# Antibody variants against a nuclear transport factor 2 family protein

The target was a nuclear transport factor 2 family protein from Actinomycetota.

Target sequence (residues cited without a prefix): MGPIASERDPRITVDAMLQAVNEHQLEKLAASFDADYVNETPSHPERSFRGNAQVKKNWAQIFASIPDVTARVVSSVVDGERAWVELEMSGSKIDGASFLMRGVVIFAVGEDVIRSARFYLEPVEETSGDVDAAVNRVIRSSDRDT

Starting Fv (heavy chain H:, light chain L:, each numbered sequentially): VH: DVQLQESGPSLVKPSQTLSLTCSVTGDSVSNGLWSWIRKFPGNRLEYMGFVNYAGKAYYNPSLKSRISITRDTSKNQYYLDLNSVTTEDTATYYCANGLGSYWGQGTLVTVSA VL: DIVLTQSPATLSVTPGNSVSLSCRASQSVIWKLHWYQQKSHESPRLLIKYADELHSGIPSRFSGSGSGTDFTLSINSVETEDFGMYFCQQLPKLSRTFGGGTKLEIK

In silico complex, binder last:
Amino acid sequence: MGPIASERDPRITVDAMLQAVNEHQLEKLAASFDADYVNETPSHPERSFRGNAQVKKNWAQIFASIPDVTARVVSSVVDGERAWVELEMSGSKIDGASFLMRGVVIFAVGEDVIRSARFYLEPVEETSGDVDAAVNRVIRSSDRDT
Amino acid sequence: DVQLQESGPSLVKPSQTLSLTCSVTGDSVSNGLWSWIRKFPGNRLEYMGFVNYAGKAYYNPSLKSRISITRDTSKNQYYLDLNSVTTEDTATYYCANGLGSYWGQGTLVTVSA
Amino acid sequence: DIVLTQSPATLSVTPGNSVSLSCRASQSVIWKLHWYQQKSHESPRLLIKYADELHSGIPSRFSGSGSGTDFTLSINSVETEDFGMYFCQQLPKLSRTFGGGTKLEIK
């Protein structure tokens, strides 16, 4: 009998899923997620969803639109059954536009499947101004506030 | 244990279409990316293109007007068609998965009159 | 299109010594660069994927580094089985260009 699930490094499951992403193996990718998978996007709550059927739908569209998309782990740490993974995702859209996202995803793994994740991935804004401009945007009042 | 094997003619006349088959075992061509690469005399490698899980193909722009990559999921095969060949298309042709972790053994195709 | 320039064209080394092979891109490829080995009469063998990730089953004496335009393949303590051709490949453009190769040979 192999190691019990609670002793297994959750990054093994996450790395296998990311390999399926990078090889565009849609069925293997979707199967890395539990049938009752919970996906949270805390900065964009309306984007949250359940189930690996939606994972498959999402990635079918991503692979069709960004035929060279790949993901790379920048760093990761393990906390119990969770893997905190800093990711970079990149590719070229069919229209030639760059696709680049960076951030952290927190995967919860059990029984060799991803049961839930919290996504903190954001598009990279390479021309959005410097830190002073960014702070100014955060602290300014807007018309929506009035 | 994924294996890829190229098959097709070893000799093609100029102006004809070069057609090759890659047979895949141990994985499905309906998953992932499936590529063609060729190696010219003098050790120069050229990436030709790939077909994805949905059957859509993407090509090296240098070949775009002459190349077609297709697949047959029921036979677990994918194909290269290169139109209007010249002697400059003489090369060893490889099939490989998209990552490049599995390659066929290669097949030499000579283009000559 | 992206040109990959590999240097040196030929590198002679005594087994047991360490070497570094260079691949320089004409435009940034960020981290999307692979390294392959090809010995005589064999198909290419993937060594390093995505600039610095060792492919499964490749000996740990191989390593990759770099980002953007400058990339290095390092081989610690070269073994006799390591002699052959080495190629880099860029992924961001659909040409997916290979470098011209470096021949690693016994000194």
């Amino acid at each position: 009998m192999g190691p019990i699930a609670s002793e297994r490094d959750p990054r093994i499951t996450v790395d296998a899923m990311l390999q399926a992403v990078n090889e565009h193996q849609l069925e293997k990718l979707a199967a890395s997620f539990d049938a009752d998978y919970v996906n949270e996007t805390p900065s964009h709550p309306e984007r949250s969803f359940r189930g690996n059927a939606q994972v498959k739908k999402n990635w079918a569209q991503i692979f069709a639109s960004i035929p060279d998309v790949t993901a790379r782990v920048v760093s990761s740490v393990v906390d119990g059954e969770r893997a905190w993974v800093e990711l970079e995702m990149s590719g070229s859209k069919i229209d030639g536009a760059s696709f680049l996202m960076r951030g952290v995803v927190i995967f919860a793994v059990g029984e060799d499947v991803i049961r839930s994740a919290r996504f903190y991935l954001e598009p990279v804004e390479e021309t959005s101004g410097d830190v002073d401009a960014a702070v100014n945007r955060v602290i300014r009042s807007s018309d929506r506030d009035t | 244990d994924v294996q890829l094997q190229e098959s097709g003619p070893s000799l093609v006349k100029p102006s004809q279409t070069l057609s090759l088959t890659c047979s895949v075992t141990g994985d499905s061509v309906s998953n992932g990316l499936w590529s063609w690469i060729r190696k010219f005399p003098g050790n120069r490698l050229e990436y030709m293109g790939f077909v994805n899980y949905a059957g859509k193909a993407y090509y090296n722009p240098s070949l775009k007007s002459r190349i077609s990559i297709t697949r047959d999921t029921s036979k677990n095969q994918y194909y290269l068609d290169l139109n209007s060949v010249t002697t400059e298309d003489t090369a060893t042709y490889y099939c490989a998965n998209g990552l490049g972790s599995y390659w066929g053994q290669g097949t030499l195709v000579t283009v000559s009159a | 299109d992206i040109v990959l320039t590999q240097s040196p064209a030929t590198l002679s080394v005594t087994p047991g010594n360490s070497v570094s092979l260079s691949c320089r891109a004409s435009q940034s490829v960020i981290w999307k660069l692979h390294w392959y080995q090809q010995k005589s009469h064999e198909s290419p063998r993937l060594l390093i994927k995505y600039a610095d990730e060792l492919h499964s089953g490749i000996p740990s004496r191989f390593s990759g580094s770099g980002s953007g335009t400058d990339f290095t393949l390092s081989i610690n303590s070269v073994e006799t089985e390591d002699f052959g051709m080495y190629f880099c490949q860029q992924l961001p453009k659909l040409s997916r260009t290979f470098g011209g190769g470096t021949k690693l040979e016994i000194k």

Every structure and effect on binding described here was computed, not measured.

## Variant 1

With H:G32Y + H:Y58D, predicted binding was much weaker. In the starting design, the first template, H:Gly32 shared a backbone hydrogen bond with target His24, and H:Tyr58 lay against target Pro67. The variant could not be placed reliably, so crowding at H:32 and loss of the ring at H:58 remained only possible causes.

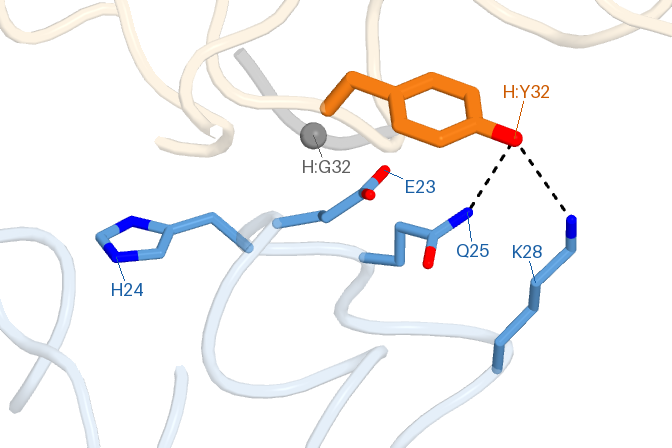
H:G32Y, with the old side chain gray, the new one orange, and target Glu23, His24, Gln25 and Lys28 blue. Throughout, dashed lines are the polar contacts of just the one model drawn; only those that persist from model to model count as bonds in the text.

## Variant 2

H:L33Q + H:K56Q + L:I30T improved the modelled interface and became the template. H:Gln33 kept leucine's packing against His24 while hydrogen bonding to that residue and the Pro67 backbone. H:56 traded a faint contact with Ile94 for one with Ala64, and L:30 stopped grazing Ser90. The new amide bonds offered a plausible explanation, although no change was tested alone.

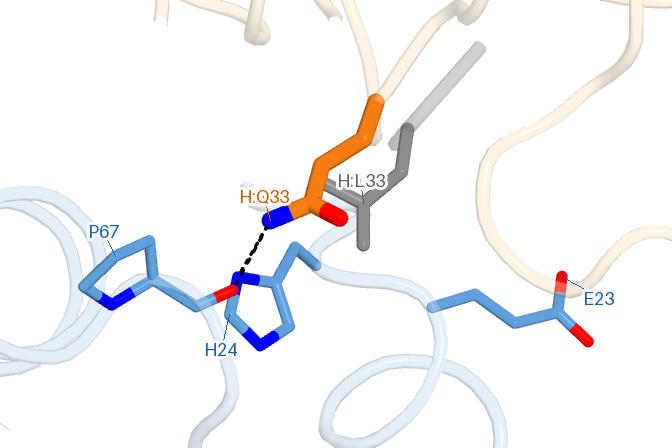
H:L33Q beside target Glu23, His24 and Pro67.

## Variant 3

H:L99V + L:P92G ranked far higher and was carried forward. Valine rested against Glu23 as leucine had, while L:Gly92 kept only the first of proline's marginal contacts with Asp68 and Ser92. Nearby, L:Leu94 gained packing against Asp68, but H:Tyr58, L:Lys32 and L:Tyr50 lost contacts. Removing proline may have relaxed CDR-L3; the contacts themselves did not explain so large a gain.

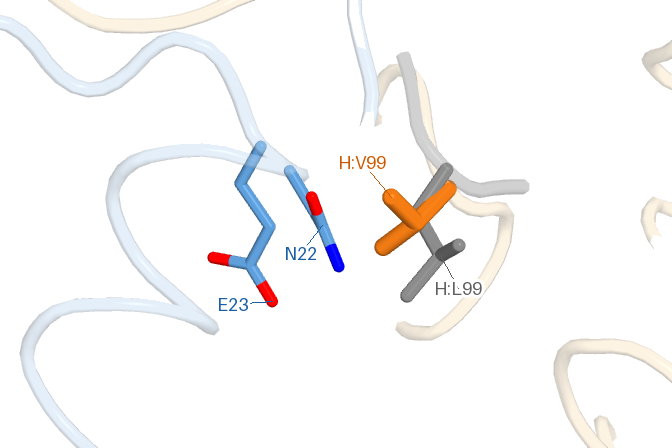
H:L99V near target Asn22 and Glu23.

## Variant 4

H:Y53S + H:V99R was predicted to be damaging. H:Tyr53 had covered Leu26 and Phe63 and hydrogen bonded to the Ala60 backbone, whereas serine hardly reached this hydrophobic patch. H:Arg99 retained the packing against Glu23, and L:Lys32 lost its bond to Thr70. Uncovering the patch probably contributed.

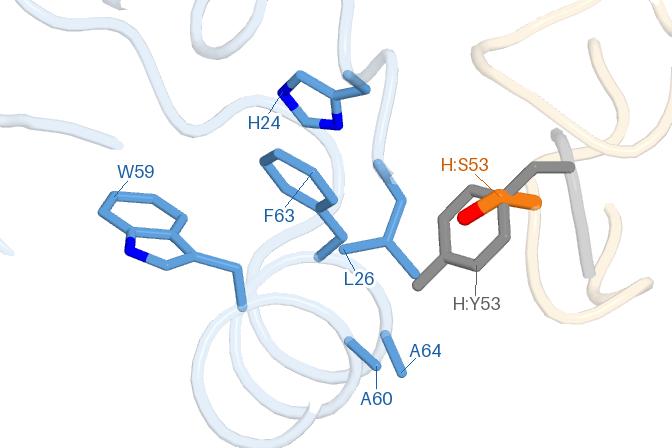
H:Y53S with target Leu26, Ala60, Phe63 and their neighbours.

## Variant 5

The modelled interface deteriorated sharply with H:G32V + H:Q56D + L:Y50D + L:L94I. H:Val32 met Glu23 and Gln25 but lacked glycine's backbone bond to His24, and the bond from H:Asp27 to Gln25 also disappeared. H:Asp56 gave up the packing against Ala64, L:Asp50 grazed Arg72 instead of Asn22 and Thr70, and L:Ile94 held Asp68 but released Pro67.

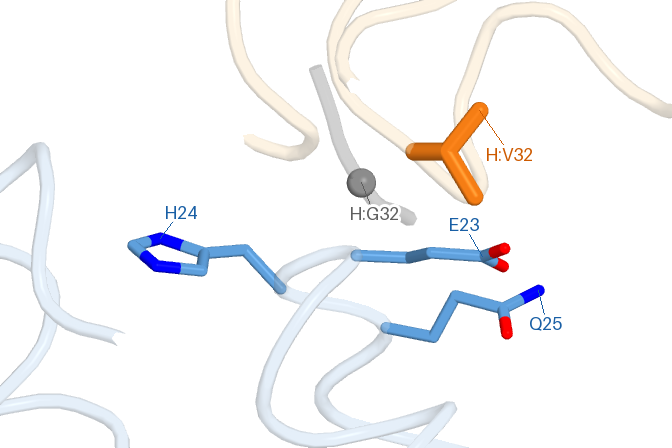
H:G32V alongside target Glu23, His24 and Gln25.

## Variant 6

H:D27H + H:N31F + H:Y58G was expected to be a much weaker binder. In the template, H:Asp27 hydrogen bonded to Gln25, H:Asn31 contacted Gln25 and Glu27, including a bond to the latter's backbone, and H:Tyr58 covered Pro67. No dependable binding geometry emerged, leaving the new contacts unknown.

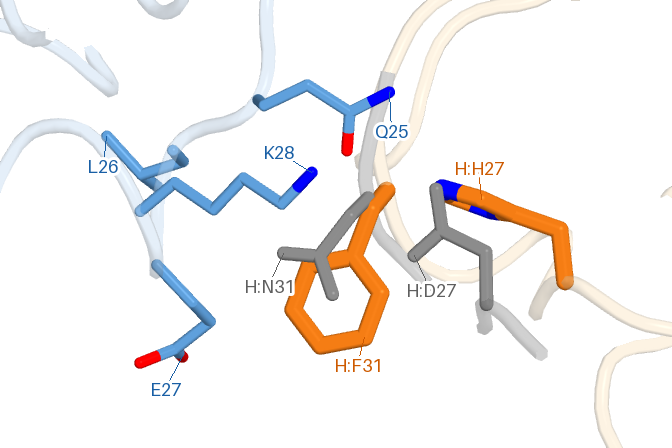
H:N31F + H:D27H near target Gln25, Leu26, Glu27 and Lys28.

## Variant 7

Predicted binding was stronger with H:N52S + H:Y58F + L:T30I + L:L91S, which became the template. H:Phe58 still covered Pro67, suggesting that the tyrosine hydroxyl was dispensable. The other positions, previously without stable contacts, now brushed the target: H:Ser52 at Pro67, L:Ser91 at Asp68, and the restored L:Ile30 at Glu88 and Ser90.

Elsewhere, H:Ala54 settled against Ala64, L:Trp31 against Glu88, and L:Lys32 bonded to the Asp68 backbone. These gains may have outweighed the loss of H:Asn31's packing and H:Gln33's bond to His24.

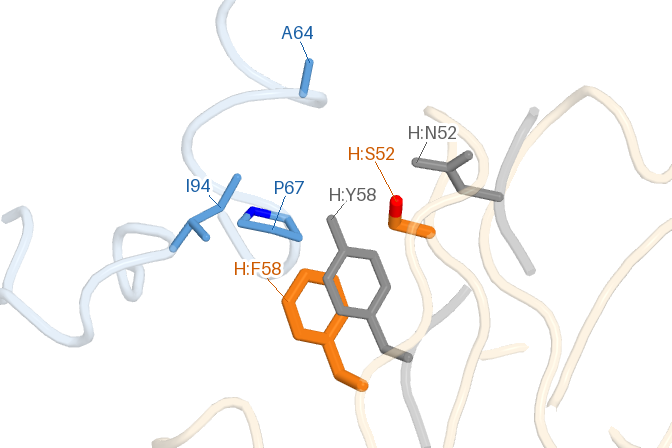
H:Y58F + H:N52S beside target Ala64, Pro67 and Ile94.

## Variant 8

H:D27S + L:Y50I + L:L94R ranked lower than the template. The shorter H:Ser27 lost the hydrogen bond to Gln25, and L:Ile50 met Arg72 instead of Asn22 and Thr70. L:Leu94 had lain against Pro67, Asp68 and Ser92; arginine kept the Asp68 packing and bonded to the Ser92 and Lys93 backbones. The added polar contacts apparently did not repay the losses.

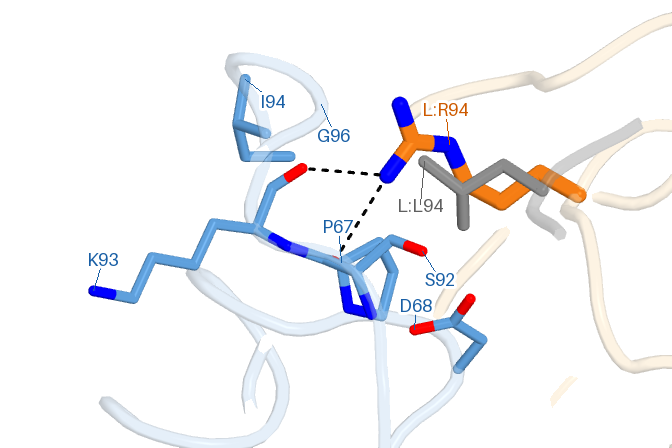
L:L94R with target Pro67, Asp68, Ser92 and Lys93.

## Variant 9

H:G32L + H:Y53N + L:Y50D + L:G92N was predicted to be severely damaging. The changes removed the rings facing Leu26 and Phe63 (H:Tyr53) and Asn22 and Thr70 (L:Tyr50), the glycine bonded to His24, and the glycine near Asp68. The modelled complex was too uncertain to show what replaced those contacts.

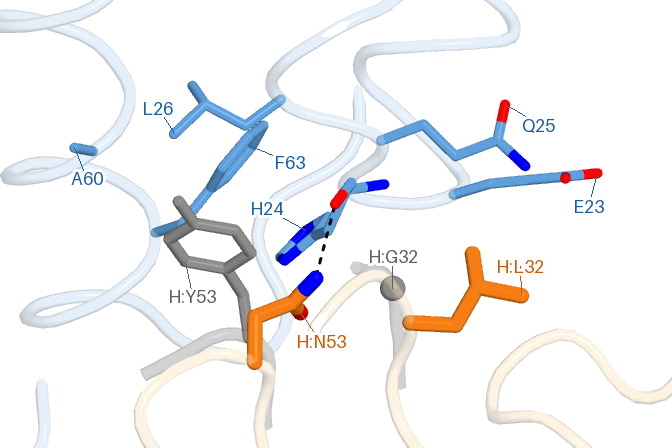
H:Y53N + H:G32L among target residues including His24, Leu26 and Phe63.

## Variant 10

H:Q33M + H:V99L was predicted to be tolerated, ranking about level with the template, which was retained. Methionine lay against His24 as glutamine had. H:Leu99 lost steady contact with Glu23, and L:Lys32 lost its Asp68 backbone bond. Restoring leucine at little apparent cost hinted that L:P92G had mattered in variant 3, though H:Q33M confounded the comparison.

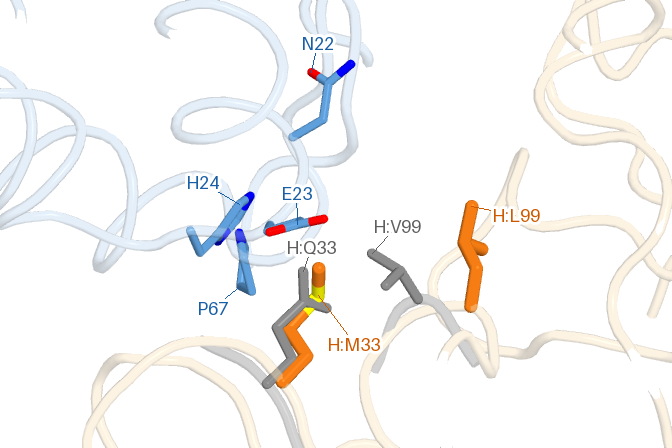
H:Q33M + H:V99L near target Asn22, Glu23, His24 and Pro67.

## Variant 11

After H:F58A + L:L94M, the modelled interface deteriorated greatly. Methionine preserved leucine's contacts with Pro67, Asp68 and Ser92, but alanine no longer reached Pro67. H:Gln33 gained a bond to the Pro67 backbone as L:Lys32 lost one to Asp68. Because aromatic rings stack well on proline, the missing ring seemed the likelier cause.

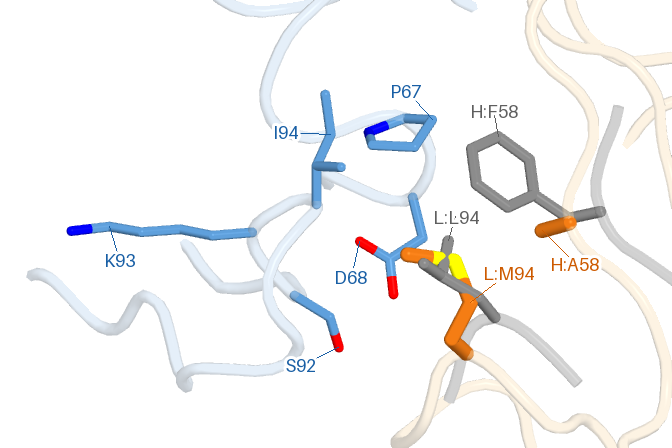
L:L94M + H:F58A around target Pro67, Asp68 and Ser92.

## Variant 12

H:D27L + H:V99R + L:G92Y + L:L94K ranked far lower. H:Leu27 could not keep aspartate's bond to Gln25, and L:Tyr92 only skimmed Asp68. Yet H:Arg99 added hydrogen bonds to His24 and the Asn22 backbone, while L:Lys94 exchanged Ser92 packing for a salt bridge to Asp68. The contacts explained the drop poorly; stripping water from the new charges may have been costly.

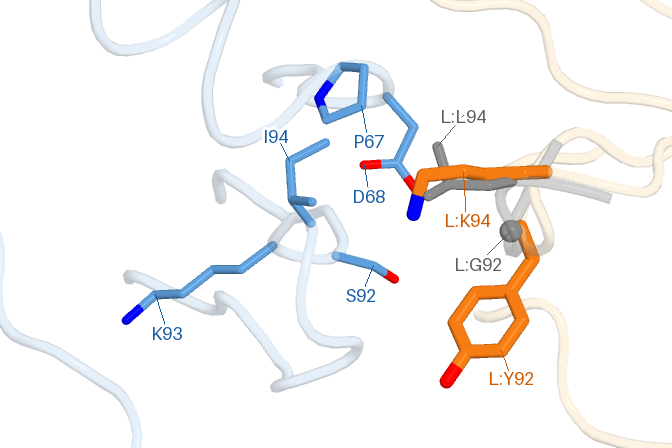
L:L94K + L:G92Y beside target Pro67, Asp68 and Ser92.

## Variant 13

For H:Q33E + H:S52V + H:Y53W + H:V99N, predicted binding was far weaker. The replaced residues had packed against His24 (H:Gln33), Leu26 and Phe63 (H:Tyr53) and Glu23 (H:Val99), or brushed Pro67 (H:Ser52). Without a trustworthy model of the complex, the effects of added charge and bulk could not be traced.

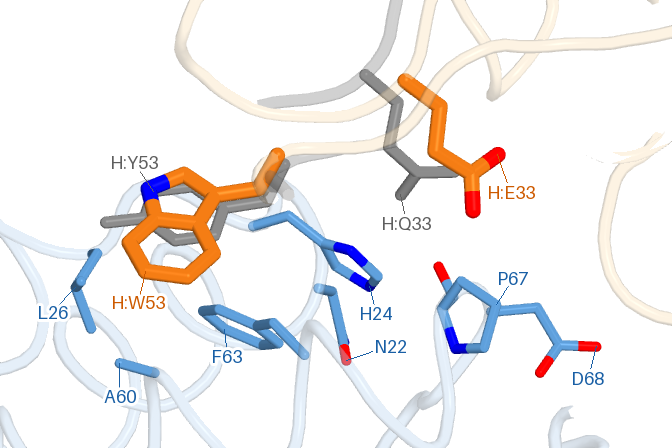
H:Y53W + H:Q33E with target His24, Leu26, Phe63 and Pro67.

## Variant 14

H:F58S + H:V99Y was expected to be a weaker binder. Tyrosine maintained valine's packing against Glu23, whereas serine lost Pro67, and L:Lys32 again lost its Asp68 backbone bond. As in variant 11, a small residue at H:58 appeared a poor substitute for the ring.

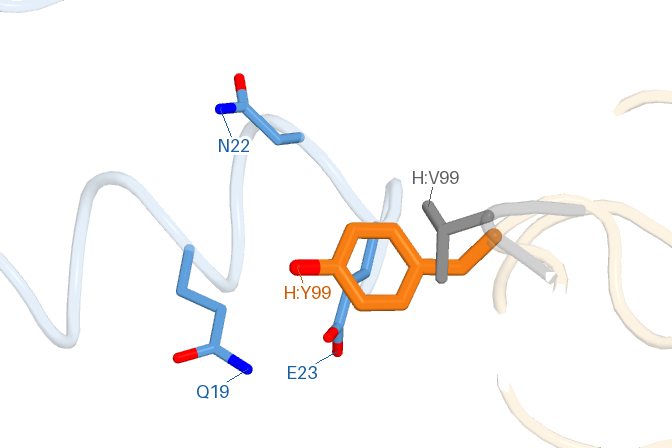
H:V99Y near target Gln19, Asn22 and Glu23.

## Variant 15

With H:G32R + H:Q33S + H:Y53L + L:L94I, the modelled interface deteriorated. H:Arg32 formed a salt bridge to Glu23, but the backbone bond to His24 vanished, as did H:Asp27's bond to Gln25. H:Ser33 fell short of His24, and L:Ile94 retained only Pro67. H:Leu53 still covered Leu26 and Phe63, suggesting that the trouble lay mainly elsewhere.

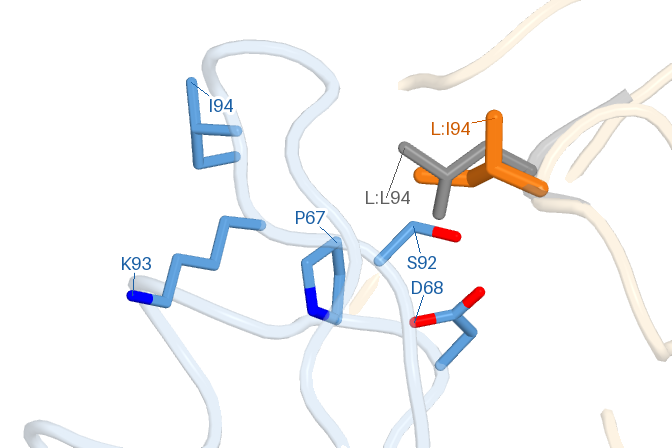
L:L94I alongside target Pro67, Asp68 and Ser92.

## The resulting design

Variant 7 was the best overall and ranked far higher than the start. It carried H:L33Q + H:N52S + H:K56Q + H:Y58F + H:L99V + L:L91S + L:P92G, and its interface was predicted with confidence.

Final sequence: VH: DVQLQESGPSLVKPSQTLSLTCSVTGDSVSNGQWSWIRKFPGNRLEYMGFVSYAGQAFYNPSLKSRISITRDTSKNQYYLDLNSVTTEDTATYYCANGVGSYWGQGTLVTVSA VL: DIVLTQSPATLSVTPGNSVSLSCRASQSVIWKLHWYQQKSHESPRLLIKYADELHSGIPSRFSGSGSGTDFTLSINSVETEDFGMYFCQQSGKLSRTFGGGTKLEIK

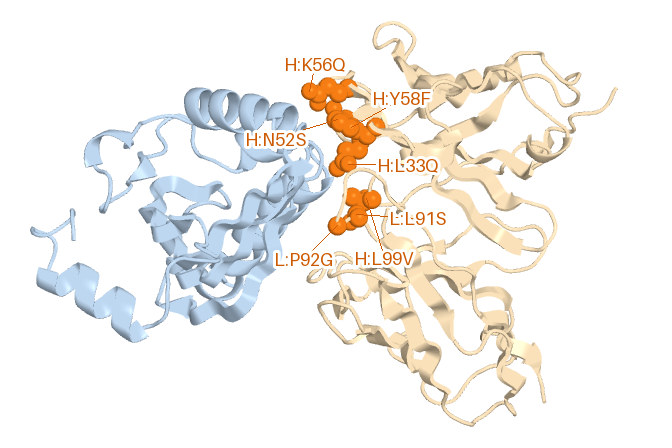
The final complex, with the target pale blue, the binder pale orange and side chains differing from the start as orange spheres.

## What the predictions favored

Every variant combined changes, so these preferences were inferred. Around target His24 and Gln25, the predictions favored glycine at H:32 for close backbone pairing, a hydrogen-bonding aspartate at H:27, and a side chain at H:33 long enough to reach His24, such as glutamine or methionine. The hydrophobic sites suited tyrosine at H:53 over Leu26 and Phe63, with an aromatic ring at H:58 and leucine at L:94 against Pro67. Valine or leucine served at H:99, and glycine at L:92.

In the light chain, L:Tyr50 covered Asn22 and Thr70. L:Trp31 spanned Thr70 to Arg72 and Glu88, L:Lys32 bonded to Asp68, Thr70 and Ser90, and L:Asp52 paired with Arg72, although these three were never varied.

The predictions disfavored variants that enlarged H:Gly32, removed the rings at H:53, H:58 or L:50, or placed positive charges at H:99 or L:94, even when new hydrogen bonds or salt bridges formed.